The target was the molybdopterin synthase catalytic subunit of Escherichia coli.

Target sequence: AETKIVVGPQPFSVGEEYPWLAERDEDGAVVTFTGKVRNHNLGDSVNALTLEHYPGMTEKALAEIVDEARNRWPLGRVTVIHRIGELWPGDEIVFVGVTSAHRSSAFEAGQFIMDYLKTRAPFWKREATPEGDRWVEARESDQQAAKRW

Starting minibinder: ELILVVILEVERAEDLKEFARRVREQIDSEEGEILRKRVEREARKGGAVFASSLAVSKSYANEFKEMLYEIARELQRDTGRTVRLRLFLNPPLY

All structures and binding effects described here were computed, and none was measured experimentally.

## Mutant 1: R38D+Q76F+V83I

In the starting binder, R38 lay against the similarly charged target R120, Q76 had no steady partner, and V83 grazed target V136. Predicted binding was weaker with R38D+Q76F+V83I, which was dropped. D38 hardly reached target R120, while F76 met target R139 and D142. The binder shifted, losing contacts from its V5 to target P122 and its A51 to target M57. These losses may have outweighed any relief of charge repulsion.

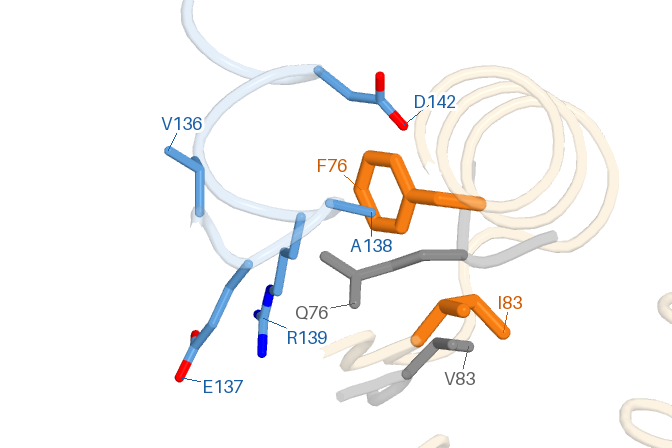
Q76F and V83I near target V136, A138, R139 and D142, with old side chains gray, new ones orange and target residues blue. Throughout, dashed lines are the polar contacts of just the one model drawn; the text follows the consensus of the predictions, so the two can differ.

## Mutant 2: R41A

R41A removed a positive charge from binder helix 2, close to target R120. Predicted binding was essentially unchanged, and the starting design was retained. A41 had no lasting contact, suggesting that the arginine had contributed little on balance.

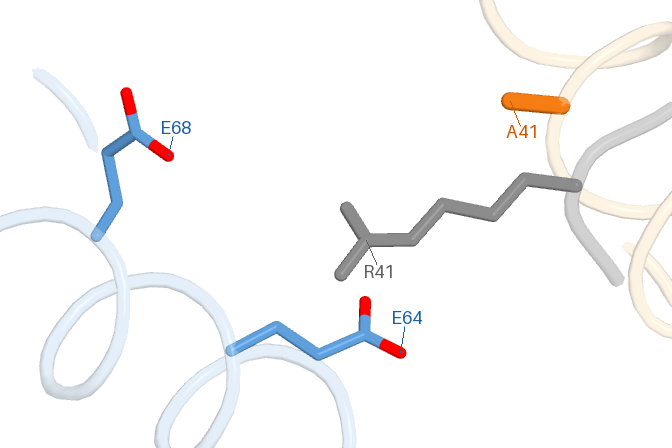
R41A with target E64 and E68.

## Mutant 3: E66Y+A72F+R73M

On binder helix 3, E66 had no regular partner, and A72 and R73 only brushed target V136. E66Y+A72F+R73M was predicted to be harmless but was not kept. Y66 hydrogen-bonded to target R148, F72 met target V136 and S141, and M73 met target S141 and A145. The added contacts brought no evident benefit.

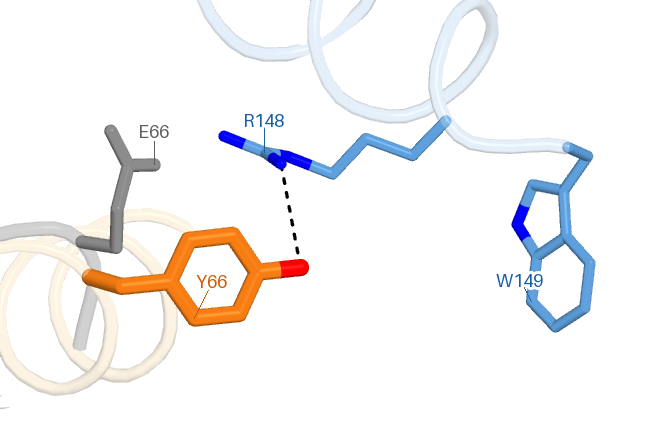
E66Y with target R148 and W149.

## Mutant 4: K45E+S53N+F88H

Binder K45 formed a salt bridge with target E64 near target K60, S53 hydrogen-bonded to the target backbone from T119 to A121, and F88 rested on target W124. K45E+S53N+F88H gave a predicted loss and was set aside. E45 paired with target K60, and H88 hydrogen-bonded to target W124 and D133. N53 still bonded to the target but lost the backbone-to-backbone bond with its R120. Disturbed strand pairing was a plausible cause, though not tested alone.

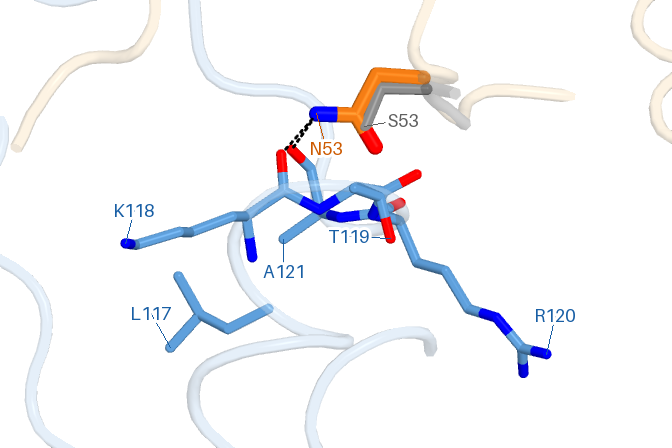
S53N beside target L117 through A121.

## Mutant 5: V5T+K45E+K65M

Binder V5, on strand 1, touched target P122 and W124, K45 sat by target K60 and E64, and K65 had no stable contact. V5T+K45E+K65M improved predicted binding and became the best design so far. T5, similar to valine in shape, kept both contacts and added a hydrogen bond to the backbone of target F123. E45 formed a salt bridge with target K60, while M65 remained unengaged. Either new bond could have helped, as could the accompanying shift in pose.

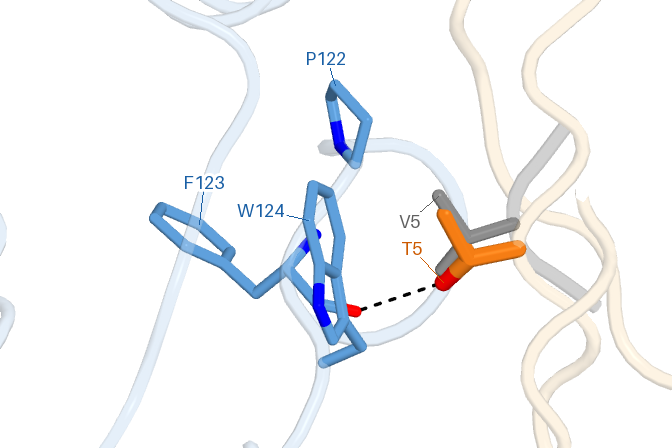
V5T with target P122, F123 and W124.

## Mutant 6: E45K

E45K restored lysine where the binder's glutamate had paired with target K60. The reversal was predicted to be harmful, so E45 stayed. K45 regained the bridge to target E64 but again faced the positive target K60, and the binder moved. This single mutation showed that the model preferred glutamate here, probably because complementing K60 mattered more than complementing E64.

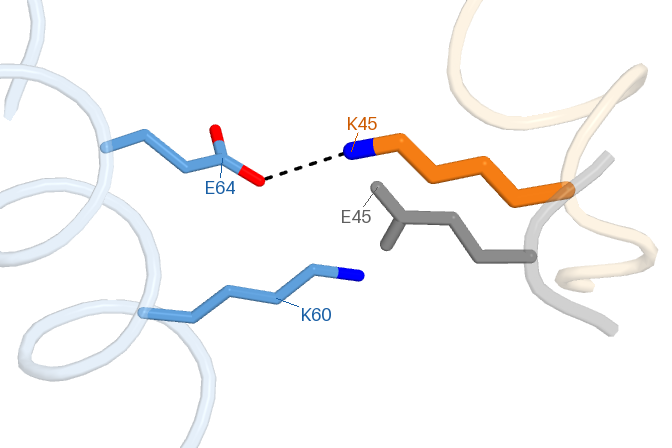
E45K with target K60 and E64.

## Mutant 7: V49P+M67K+R77E

Binder V49, on strand 2, leaned on target Y54, whereas M67 and R77 on helix 3 had no steady partners. V49P+M67K+R77E left predicted binding about the same and was not adopted. P49 still touched target Y54, and neither new charge engaged the target, which may explain the tolerance.

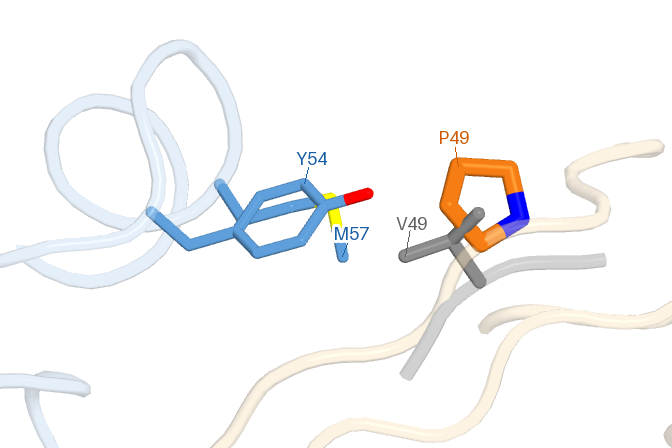
V49P with target Y54 and M57.

## Mutant 8: Q76E

Q76E altered a binder helix 3 residue that skimmed target D142. There was no clear predicted gain or loss, and Q76 was retained. E76 made no persistent contact, consistent with a peripheral position.

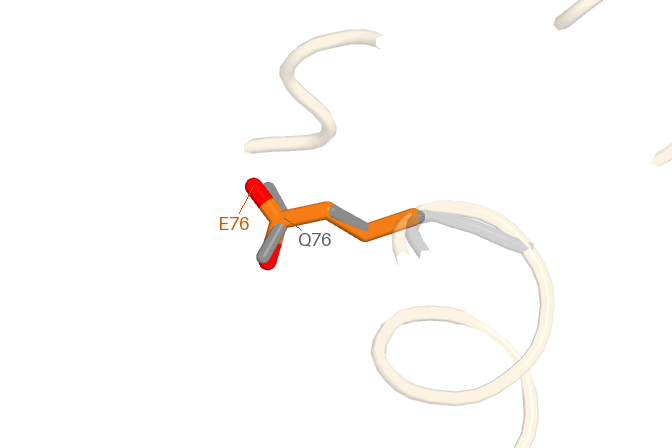
Q76E, with the old binder laid onto the new pose and no target residue near enough to draw.

## Mutant 9: Y69K

Y69K replaced a tyrosine on binder helix 3 that only grazed target V136. A slight predicted gain made this the best design so far. The pose shifted, but K69 touched that valine just as lightly, so the contacts did not explain the gain.

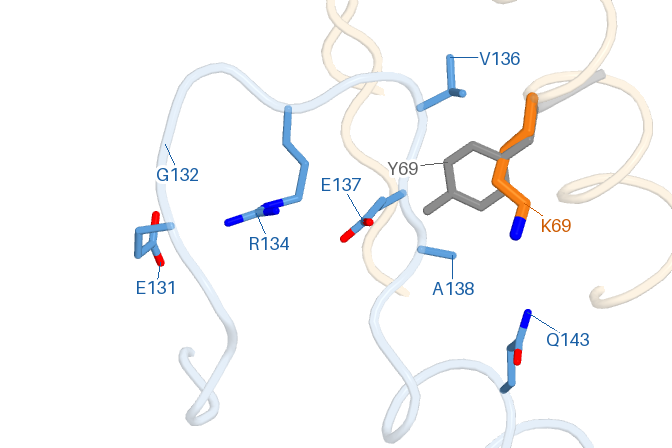
Y69K near target E131, R134, V136 and E137.

## Mutant 10: K69E

K69E reversed the charge of the binder lysine brushing target V136. By the model, the mutant was about as likely to bind, and K69 stayed. E69 formed a salt bridge with target R134 and settled against target V136. Since both charges fared alike, the earlier gain may have come from replacing the aromatic ring with a flexible, polar side chain.

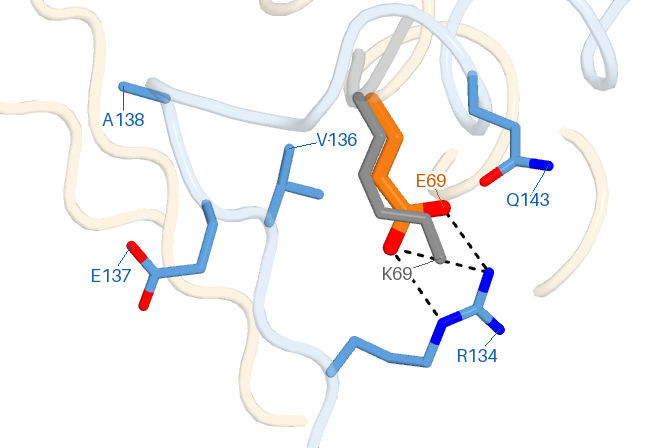
K69E near target R134, V136, E137 and A138.

## Mutant 11: V83H

V83H changed a binder loop residue that had no consistent target contact. It was predicted to be roughly neutral and was not carried forward. H83 just reached target A138. In a shifted pose, binder L85 gained a backbone bond with target V136, while binder S53 and Y94 lost some packing, so the changes may have cancelled out.

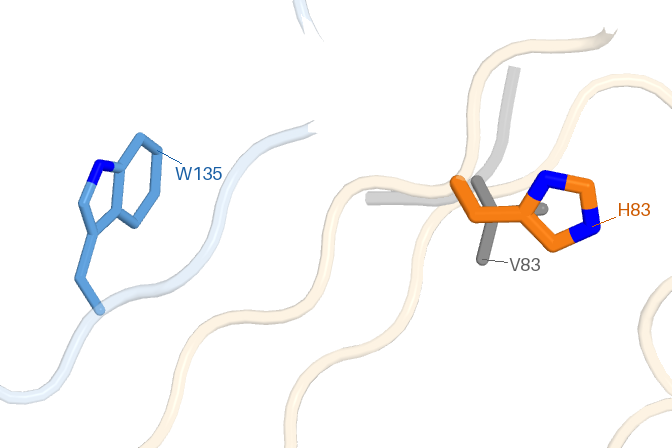
V83H with target W135.

## Mutant 12: V49A

V49A shortened the binder side chain lying against target Y54. Predicted binding was slightly stronger, and this became the best design so far. A49 made only glancing contact with target Y54 and M57, while binder E42 now rested on that methionine. The smaller residue may have let helix 2 settle, although the same E42 contact had appeared in the V49P-containing mutant without a gain.

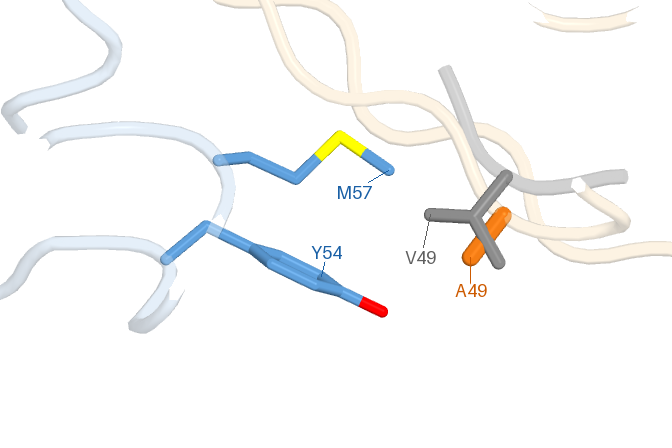
V49A with target Y54 and M57.

## Mutant 13: S52Q+F88E+P91I

Binder S52 hydrogen-bonded to the backbone of target R120, F88 lay against target W124, and loop residue P91 had no steady partner. S52Q+F88E+P91I caused a large predicted loss and was discarded. The binder could not be placed reliably, leaving its new contacts unknown. Crowding at position 52, a charge beside the target's tryptophan or a loosened loop could each have contributed.

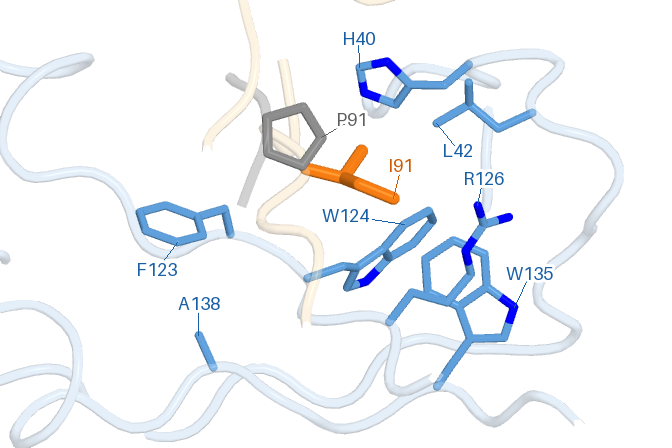
P91I with target residues including F123, W124, R126 and W135.

## Mutant 14: M67K

M67K, now alone, replaced a binder helix 3 methionine that did not engage the target. Predicted binding was effectively unchanged, and M67 was kept. K67 found no partner either, and new contacts elsewhere, including a salt bridge from binder R73 to target E137, apparently added little.

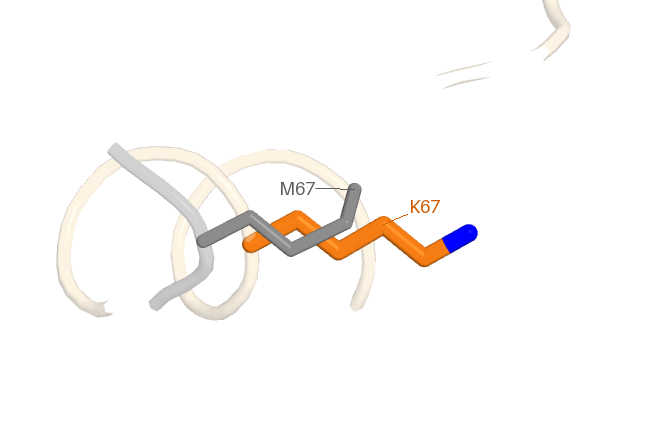
M67K, with no target residue close enough to be shown.

## Mutant 15: R41E+S52F+S53G

Binder R41 now bridged to target E64 near target R120. Binder S52 and S53 both hydrogen-bonded to the backbone of that arginine, and S53 also bonded to target A121. R41E+S52F+S53G reduced predicted binding and was rejected. E41 had no stable contact, and F52 lay against target R120 without the hydrogen bond. G53 kept only the backbone pairing. Losing the serine hydroxyls was a likely cause, but their effect could not be separated from that of R41E.

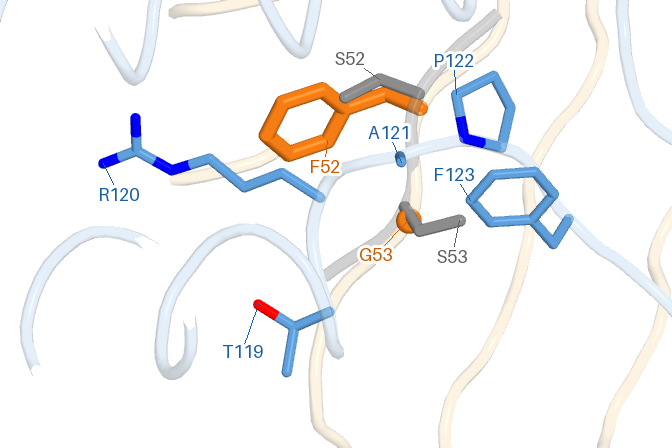
S53G and S52F beside target T119 through F123.

## The final design and what the target favored

The best design overall was mutant 12, carrying V5T+K45E+V49A+K65M+Y69K. Its predicted binding was far stronger than that of the start, with moderate confidence in the modelled interface.

Final sequence: ELILTVILEVERAEDLKEFARRVREQIDSEEGEILRKRVEREAREGGAAFASSLAVSKSYANEFMEMLKEIARELQRDTGRTVRLRLFLNPPLY

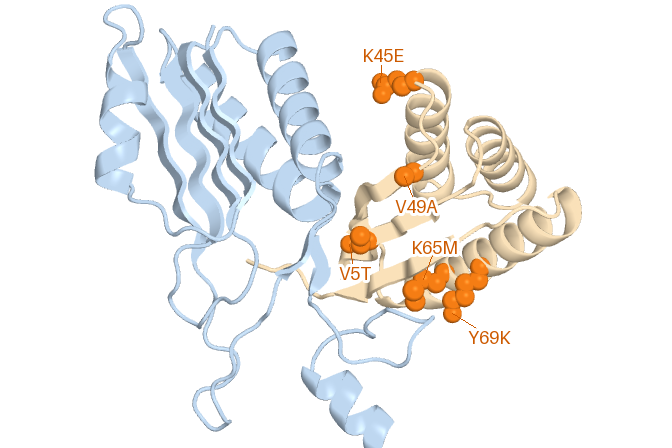
The final complex, with the target pale blue, the binder pale orange and side chains that differ from the start as orange spheres.

The predictions favored a binder whose strand 2 hydrogen-bonded along the backbone of target T119 to A121, using small serines at 52 and 53 and the backbone of L54. Nonpolar contacts surrounded this pairing: binder A51 met target Y54, M57 and P122, and binder I7 and the aromatic F88 met target W124. At the binder's end, L93 touched target L51, and Y94 nestled among target H82, I93, V94, M114, L117 and K118. Binder I7, A51, L54, L93 and Y94 were never mutated, so their importance was inferred from contacts alone.

The clearest predicted preference was for glutamate over lysine at binder position 45, opposite target K60. Threonine at binder position 5 combined packing with a hydrogen bond, though its benefit was not isolated. Alanine at 49 and a flexible, charged residue at 69 were slightly favored, whereas extra contacts from helix 3 gave no clear return. Every mutant that replaced binder S52, S53 or F88 had weaker predicted binding. Each also carried other mutations, but the results argued against enlarging or removing the serine side chains, or putting a polar residue in place of the phenylalanine.